Researcher: The target is an ABM domain-containing protein from Sordariomycetidae, possibly just one domain of it.

Target sequence: MHVFFSLAFVFTRIIATMARSNCTDETYYSVSTLNVLPQNVAKVAEFFTRVSEETLKNEPAAQIYKWYKVAGKDQFVYIEQFASEADYRVHQNKSYVQGLYKEYLPYITEPFVFYPVDNTANRTVGGFERL

Starting minibinder: SEPEIQANFKELLALYRENIESPSDELDEKIEAMEEKIKEMLDAEDDPEDMMLMLLRMFLDIVKEAHQENKEAYEASQ

Co-folded model of the target and the binder:
Amino acid sequence: MHVFFSLAFVFTRIIATMARSNCTDETYYSVSTLNVLPQNVAKVAEFFTRVSEETLKNEPAAQIYKWYKVAGKDQFVYIEQFASEADYRVHQNKSYVQGLYKEYLPYITEPFVFYPVDNTANRTVGGFERL
Amino acid sequence: SEPEIQANFKELLALYRENIESPSDELDEKIEAMEEKIKEMLDAEDDPEDMMLMLLRMFLDIVKEAHQENKEAYEASQ
């Protein structure tokens, strides 16, 4: 029993590492921000904790799914990476994502602002992540 | 264009806010006007798979649903 669990755990780590190291021209990046009322920061964080957990569980094509509260502002920044644009479209149609968009309406001051990422030319996406 | 698309996101959120404060049939007309406007943007777009317009259409549908639910809840409370 422990051998099978350990092998599955190791295999999962290897797949995640290989997927991250194999970013391609098809890789889709999303950068966005969300402004919230200061009293609602905790509630919005709760919503995105739930969405992050569901995305991790159900969407192996979601390679990076991180969000951060900006210090000194009532604002979140979202950093996302998917294996393809099609995988991002699938994510946007998930019931837990659409449910989030409906549930958060009373808590936000402005809609999401999306920053389209240019992934079509050399050196327009870069950096690293230490595993 | 992204500024125009973002302006539509903001307008939809503002309509949702108005619905919370004062649910009305007038909001139905405003939302229908927004729906027609967004349909025209989609029809004019050369790329039928444009990501930002897809997200805008999805946001419109969510606001419409939330508006209808709020309106029904308000009427039930009278």

Modeller: Every structure and outcome here is a computer prediction, with nothing measured in a lab.

Researcher: The first mutant changes the binder's glutamate 2 to aspartate and glutamate 69 to tyrosine. Glu2 grazes target Pro116, and Glu69 forms a salt bridge with target Lys102.

Modeller: It is predicted to bind worse than the start. Asp2 still grazes Pro116, but Tyr69 finds no lasting partner, so the missing charge pair is the likelier cause.

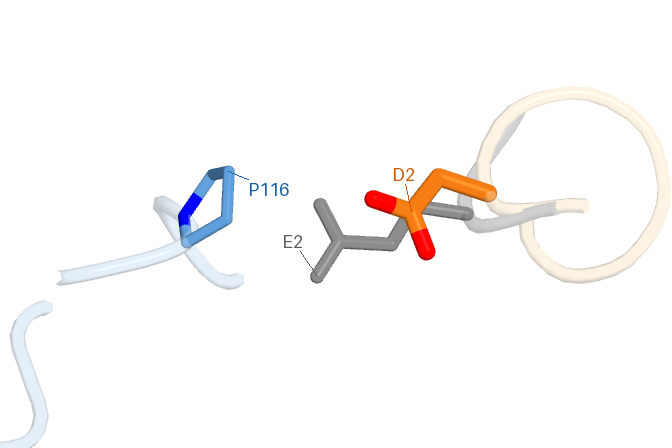
Glutamate 2 to aspartate near Pro116, with the old side chain gray, the new one orange and target residues blue. The close-ups each come from a single predicted structure, whose polar contacts are dashed; the discussion ignores those that don't recur across predictions.

Researcher: What about tyrosine 16 to asparagine with methionine 51 to phenylalanine? Tyr16 rests on target Leu105, while Met51 sits among the target's Tyr28, Glu85, Tyr88 and Arg89.

Modeller: That ranks lower, and its placement on the target is uncertain. Asparagine may cover Leu105 poorly, or a rigid ring may not fit where methionine bends.

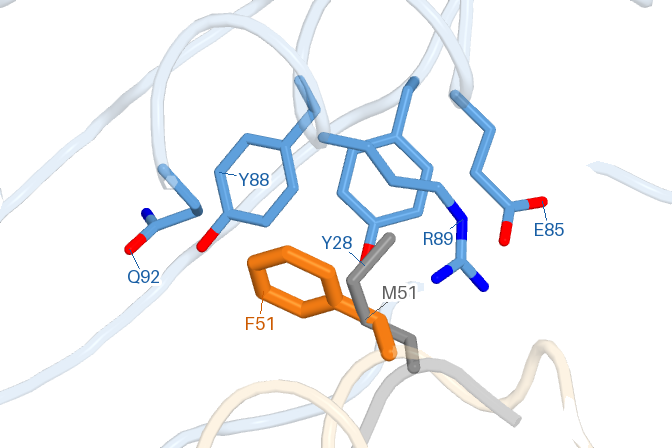
Methionine 51 to phenylalanine, overlaid on the earlier pose by target Tyr28, Glu85, Tyr88 and Arg89.

Researcher: And methionine 51 to lysine, in that same site, with leucine 55 to methionine? Leu55, also in helix 3, touches target Gln92 and Phe114.

Modeller: A large predicted loss, with no reliable binding pose. Placing a positive charge among aromatic rings and near target Arg89 could be costly, though Met55 may contribute.

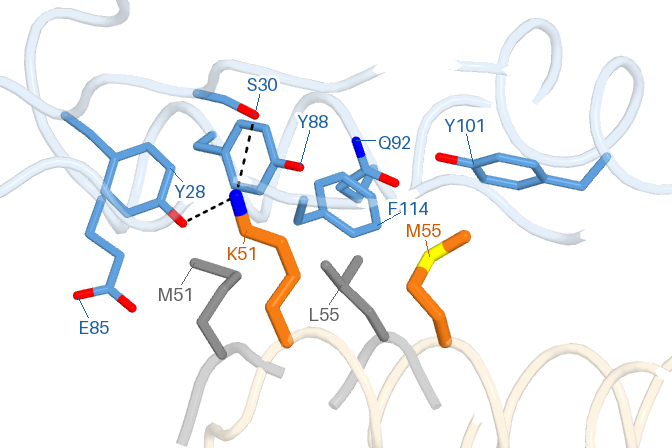
Methionine 51 to lysine and leucine 55 to methionine, with target Tyr28, Tyr88, Gln92 and Phe114.

Researcher: Next come leucine 13 to arginine and isoleucine 62 to methionine. Leu13 lies against the target loop at Ile108, Glu110 and Pro111, and Ile62 against target Tyr101 and Lys102.

Modeller: It is predicted to bind worse, again without a trustworthy pose. Arginine may be too long and polar for leucine's place, but I can't separate the changes.

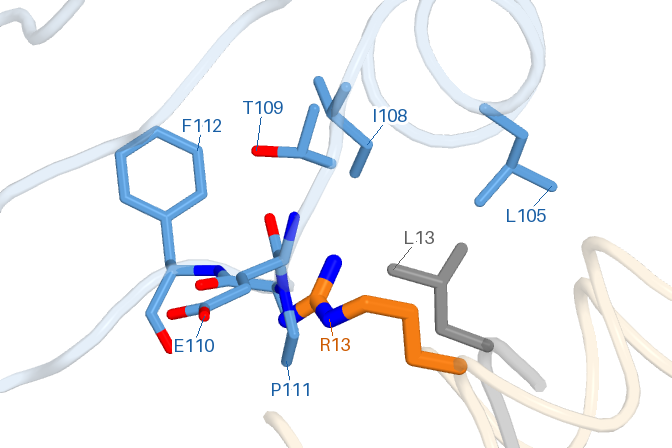
Leucine 13 to arginine, overlaid on the earlier pose by target Ile108, Glu110 and Pro111.

Researcher: How about glutamine 6 to arginine with phenylalanine 59 to methionine? Gln6, in helix 1, touches target Val113, and Phe59 touches target Leu105.

Modeller: This ranks higher and becomes the current lead. Arg6 forms a salt bridge with target Glu110, meets Pro111 and hydrogen-bonds to the Phe112 backbone, while Met59 keeps the Leu105 contact. Arginine's reach and charge plausibly help, though it is not tested alone.

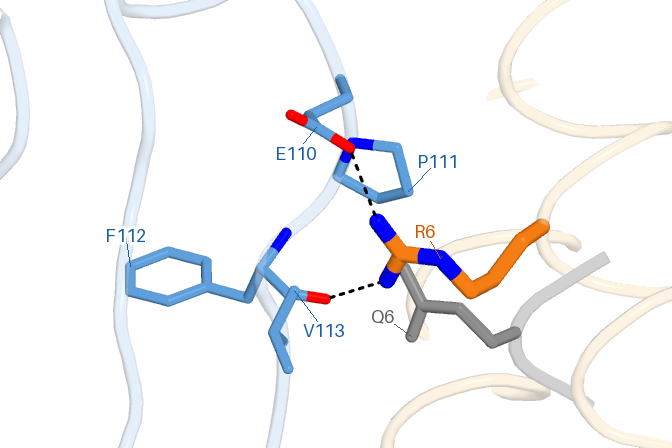
Glutamine 6 to arginine, with target Glu110, Pro111, Phe112 and Val113.

Researcher: On that lead, take leucine 55 to asparagine and valine 63 to alanine. Leu55 now contacts target Tyr101, Phe112 and Phe114, while Val63 has no regular partner.

Modeller: A large predicted gain makes this the current lead, carrying all four changes. The binder shifts, Asn55 hydrogen-bonds to target Gln92 and touches Phe112, and Ala63 brushes Leu105. Binder Arg17 also reaches target Leu37. The smaller side chains may let helix 3 settle more comfortably.

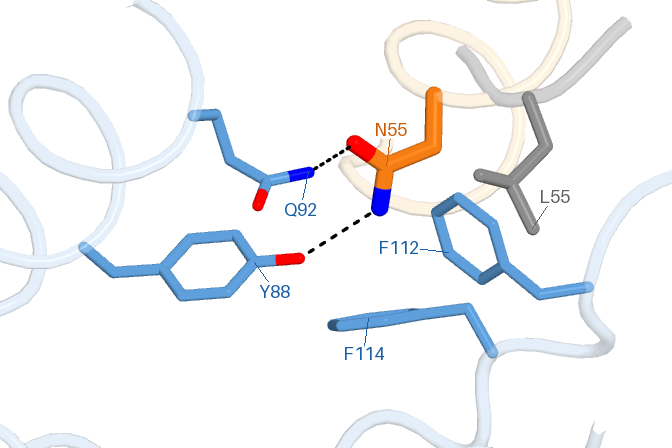
Leucine 55 to asparagine, with target Tyr88, Gln92, Phe112 and Phe114.

Researcher: Now alanine 14 to valine and methionine 52 to proline. Ala14 makes no consistent contact, and Met52 leans on target Phe114.

Modeller: It ranks about level, so the lead stays. Val14 remains free, and Pro52 touches target Phe114 and Pro116. Proline is probably tolerated because it sits near the start of helix 3.

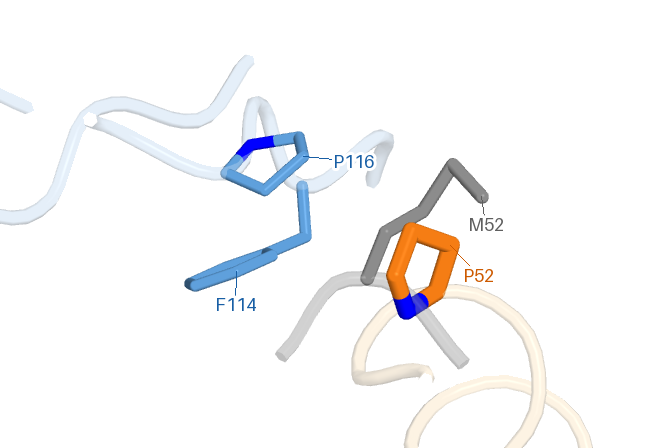
Methionine 52 to proline, beside target Phe114 and Pro116.

Researcher: What of glutamate 21 to alanine and isoleucine 31 to valine, in helices 1 and 2? Neither steadily touches the target.

Modeller: The mutant is predicted to bind far worse. Neither new residue engages the target, yet binder Lys10 loses its salt bridge to target Glu110, and binder Tyr16 and Ile20 leave target Pro106. Direct contacts don't explain this, though the binder's own packing may be disturbed.

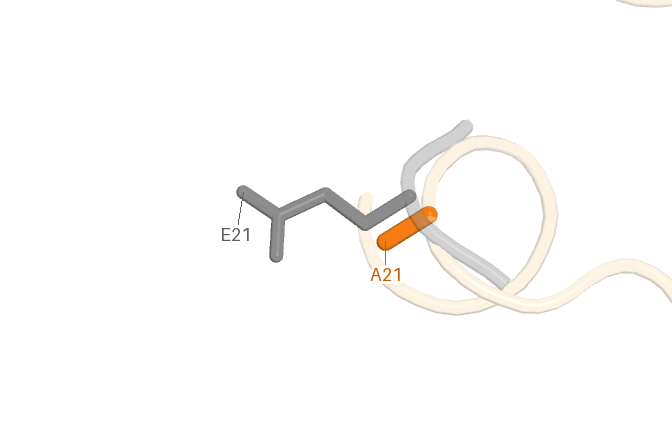
Glutamate 21 to alanine, with no target residue near enough to draw.

Researcher: Then methionine 58 to lysine and alanine 66 to phenylalanine? Met58 lies on target Tyr101 and Phe112, and Ala66 skims target Lys102 and Leu105.

Modeller: It ranks far below the lead. Lys58 only brushes target Gln92, Asn93 and Gln98, while Phe66 meets Lys102. The charged side chain appears to abandon an aromatic patch that suits methionine, though the added bulk at 66 could also hurt.

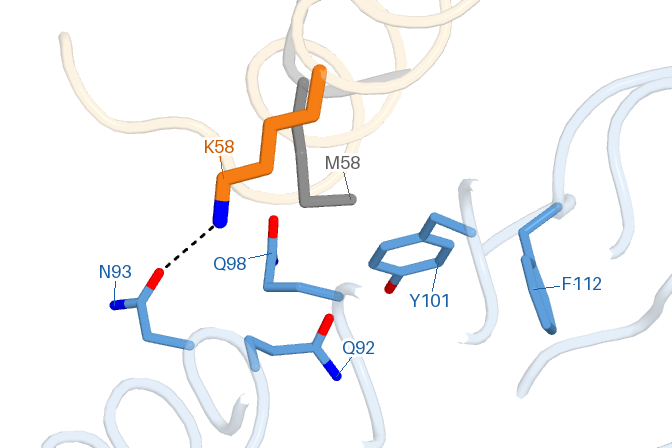
Methionine 58 to lysine, with target Gln92, Asn93, Gln98, Tyr101 and Phe112.

Researcher: Consider asparagine 8 to serine with isoleucine 20 to leucine. Asn8 has no stable contact, and Ile20 touches target Pro106.

Modeller: The prediction is essentially unchanged. Ser8 stays free, and Leu20 offers Pro106 a similar nonpolar surface. Binder Asn55 loses its hydrogen bond to target Gln92, which suggests that bond is dispensable.

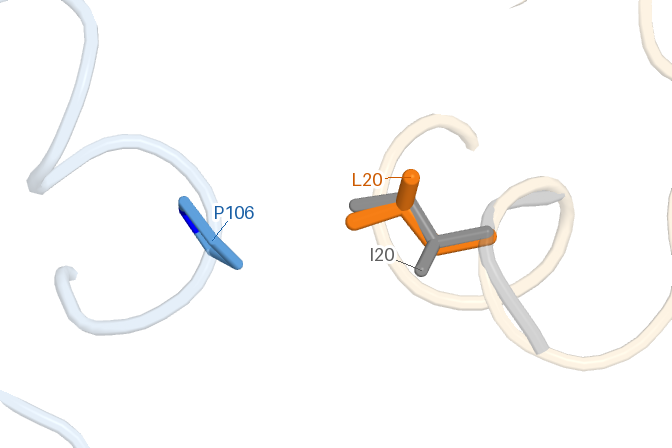
Isoleucine 20 to leucine, beside target Pro106.

Researcher: And methionine 51 to histidine with leucine 56 to isoleucine? Met51 now contacts target Glu85, Tyr88, Arg89 and Phe114, and Leu56 contacts target Pro111.

Modeller: There is no clear predicted gain or loss. His51 keeps only Phe114, and Ile56 loses steady contact, so the other contacts of this pair seem not to be essential.

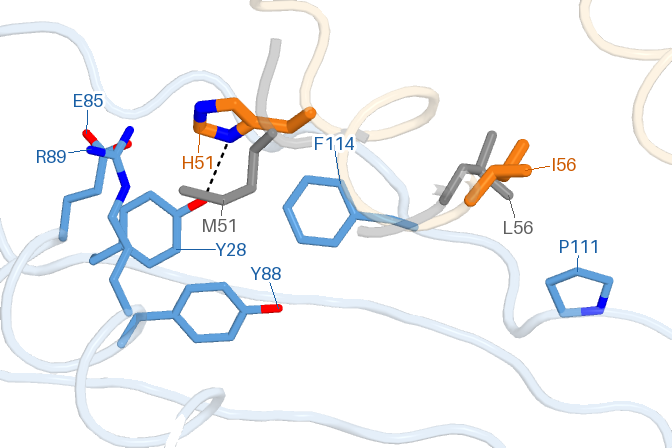
Methionine 51 to histidine and leucine 56 to isoleucine, with target Glu85, Tyr88, Arg89, Pro111 and Phe114.

Researcher: What about tyrosine 16 to leucine and arginine 17 to aspartate? Tyr16 covers target Leu105 and Pro106. Arg17 touches target Leu37 and Pro106 and hydrogen-bonds to the Ile108 backbone.

Modeller: It is predicted to bind much worse, with no dependable pose. Aspartate is short and cannot donate arginine's hydrogen bond, and leucine lacks tyrosine's broad ring. Either could loosen helix 1.

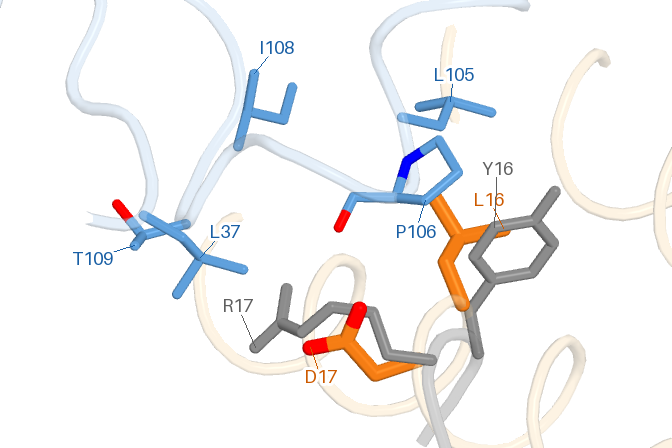
Tyrosine 16 to leucine and arginine 17 to aspartate, overlaid on the earlier pose by target Leu37, Leu105, Pro106 and Ile108.

Researcher: Next, methionine 54 to tyrosine and glutamate 65 to arginine. Met54 rests against target Arg89, and Glu65 forms a salt bridge with target Lys102.

Modeller: It ranks alongside the lead without replacing it. Tyr54 hydrogen-bonds to target Asn93, while Arg65 puts a like charge near Lys102. The effects may cancel, or both may be small.

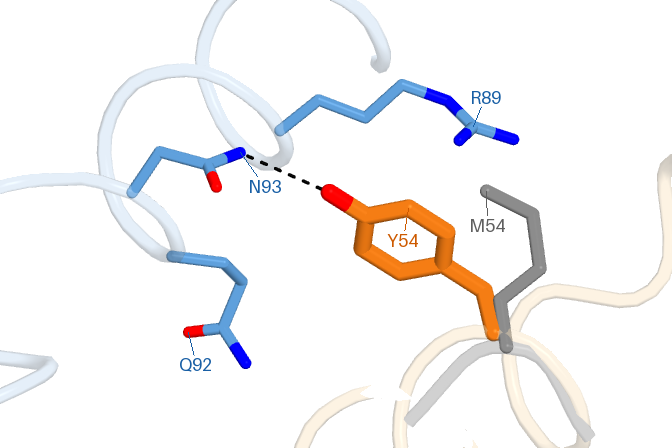
Methionine 54 to tyrosine, with target Arg89, Gln92 and Asn93.

Researcher: How about arginine 6 to aspartate with methionine 51 to glutamine? Arg6 pairs with target Glu110, bonds to the Pro111 and Phe112 backbone and touches Val113. Met51 sits by target Glu85, Tyr88, Arg89 and Phe114.

Modeller: The predicted loss is large. Gln51 hydrogen-bonds to target Tyr28 and Tyr88 and keeps Phe114, but Asp6 gives up arginine's bonds and faces Glu110 with the same charge. That reversal is the likelier cause.

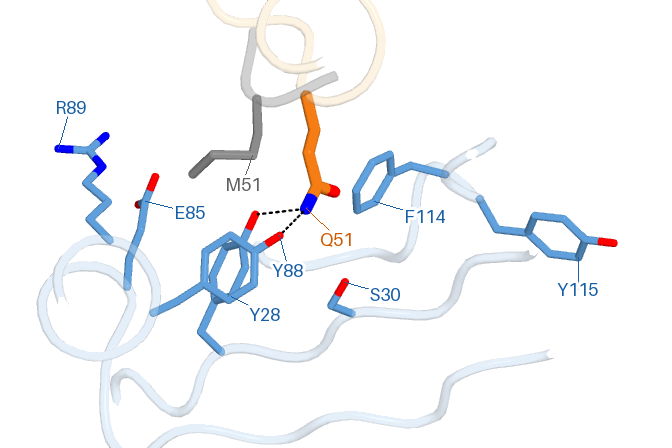
Methionine 51 to glutamine, with target Tyr28, Tyr88 and Phe114.

Researcher: And arginine 6 to methionine with leucine 13 to glutamine? Arg6 has those same loop bonds, and Leu13 contacts target Ile108 and Glu110.

Modeller: This ranks far lower, and the binder shifts. Met6 only touches target Pro111, while Gln13 hydrogen-bonds to the Leu105 backbone. That bond probably cannot replace arginine's polar contacts and leucine's packing.

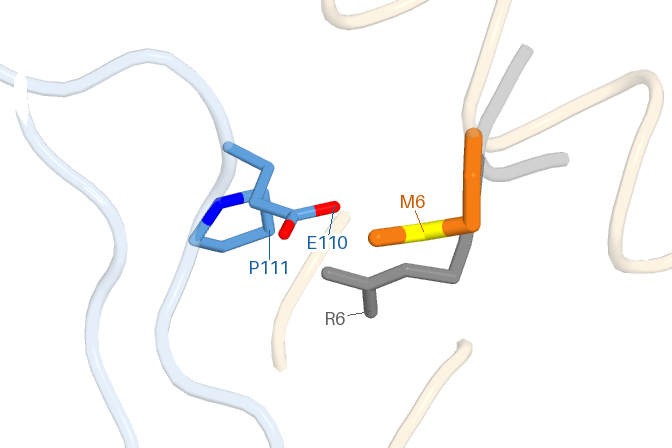
Arginine 6 to methionine, beside target Glu110 and Pro111.

Researcher: Now leucine 13 to phenylalanine and methionine 51 to isoleucine, the first against target Ile108 and Glu110, the second by target Glu85, Tyr88, Arg89 and Phe114.

Modeller: It is predicted to bind far worse, although Phe13 spreads over target Leu105 and Ile108 through Pro111. Ile51 loses Phe114, and binder Tyr16 and Ile20 leave target Pro106. The larger ring may prop helix 1 away, so touching more residues need not mean fitting better.

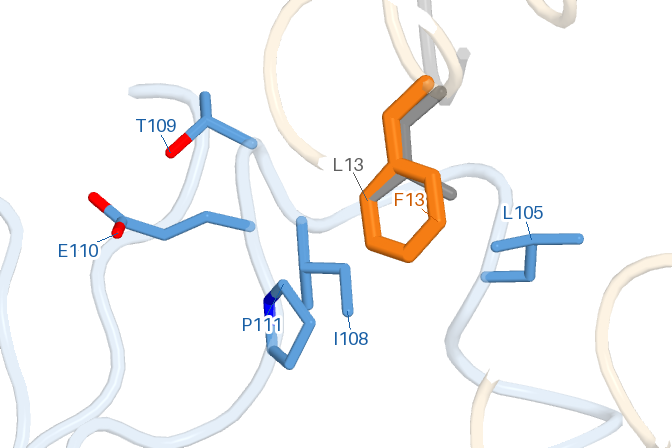
Leucine 13 to phenylalanine, with target Leu105, Ile108, Thr109, Glu110 and Pro111.

Researcher: What of phenylalanine 9 to tyrosine with glutamate 65 to glycine? Phe9 lies on target Pro111, and Glu65 pairs with target Lys102.

Modeller: A predicted loss. Tyr9 keeps Pro111, and Gly65 loses Lys102. Since the mutant with Arg65 holds level, I suspect glycine's weakening of the helix, or the added hydroxyl at 9, more than the missing salt bridge.

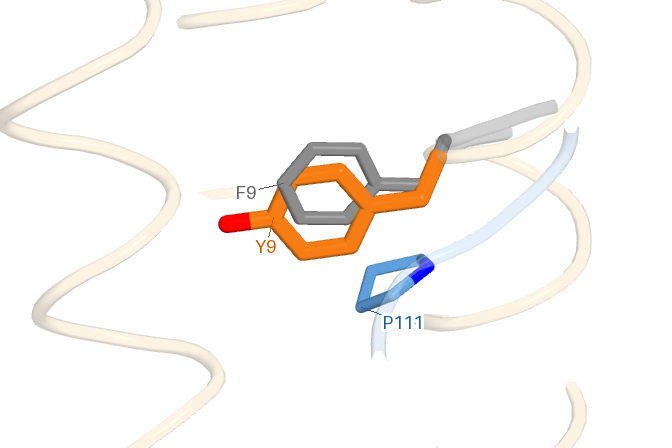
Phenylalanine 9 to tyrosine, beside target Pro111.

Researcher: Take isoleucine 20 to methionine and isoleucine 62 to tyrosine. Ile20 touches target Pro106, and Ile62 touches target Tyr101 and Lys102.

Modeller: It ranks below the lead. Met20 retains Pro106, while Tyr62 keeps Tyr101 but trades Lys102 for a hydrogen bond to target Gln98. Both mutants that replace Ile62 lose ground, hinting that its compact shape suits the spot.

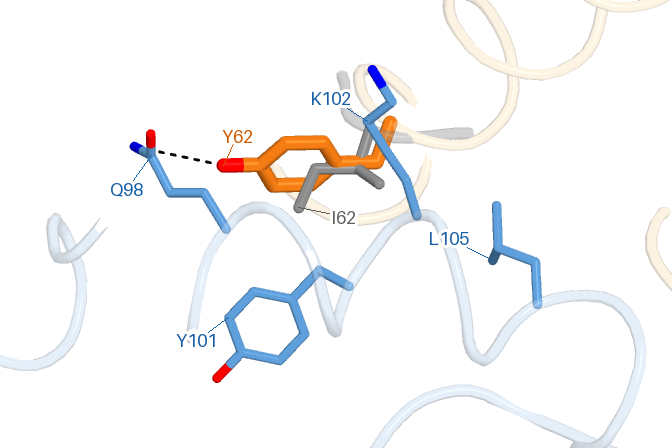
Isoleucine 62 to tyrosine, with target Gln98, Tyr101, Lys102 and Leu105.

Researcher: And methionine 52 to arginine with glutamate 69 to arginine? Met52 contacts target Phe114, and Glu69 pairs with target Lys102.

Modeller: It is predicted to bind worse. Arg52 still lies on Phe114, but Arg69 brings a positive charge close to Lys102. As with Tyr69, losing the salt bridge is a plausible cause.

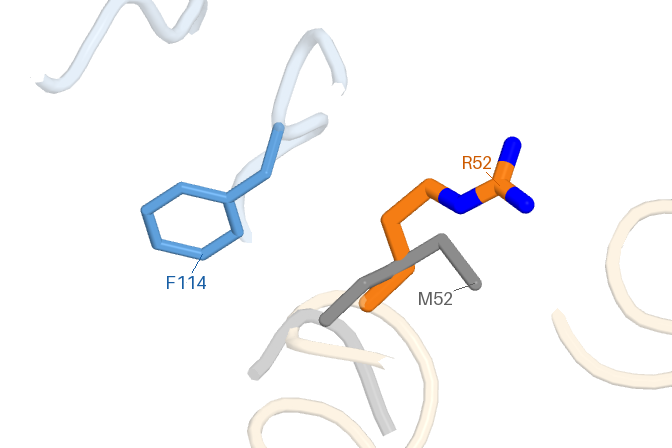
Methionine 52 to arginine, beside target Phe114.

Researcher: Which design is best overall?

Modeller: The current lead, with glutamine 6 to arginine, leucine 55 to asparagine, phenylalanine 59 to methionine and valine 63 to alanine. It ranks far above the start, and its interface is predicted with confidence.

Final sequence: SEPEIRANFKELLALYRENIESPSDELDEKIEAMEEKIKEMLDAEDDPEDMMLMNLRMMLDIAKEAHQENKEAYEASQ

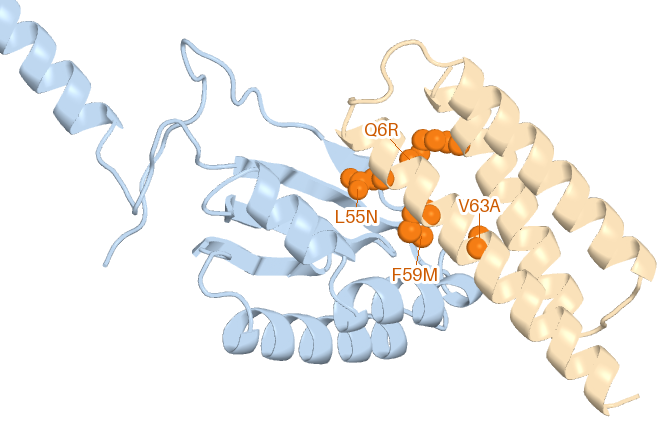
The final complex, with the target pale blue, the binder pale orange and the changed side chains as orange spheres.

Researcher: What does this target want from a binder?

Modeller: The changes come in pairs, so individual preferences are inferences. On binder helix 1, the predictions favor Arg6 for target Glu110 and the neighboring backbone, a medium nonpolar residue like Leu13 against target Ile108, and Tyr16 and Arg17 around target Leu105 to Ile108.

On helix 3, they favor flexible, nonpolar Met58 and Met59 over target Tyr101 and Phe112, the smaller Asn55 and Ala63 together, compact Ile62, and acidic Glu69 facing target Lys102. Binder position 51 does best as methionine or histidine, while 52 and 54 appear more forgiving.

They argue against an acidic or neutral replacement for Arg6, a bulky or polar residue at 13, lysine at 51 or 58, and glycine within helix 3. Even away from the interface, trimming the binder's Glu21 and Ile31 together brings a large predicted loss.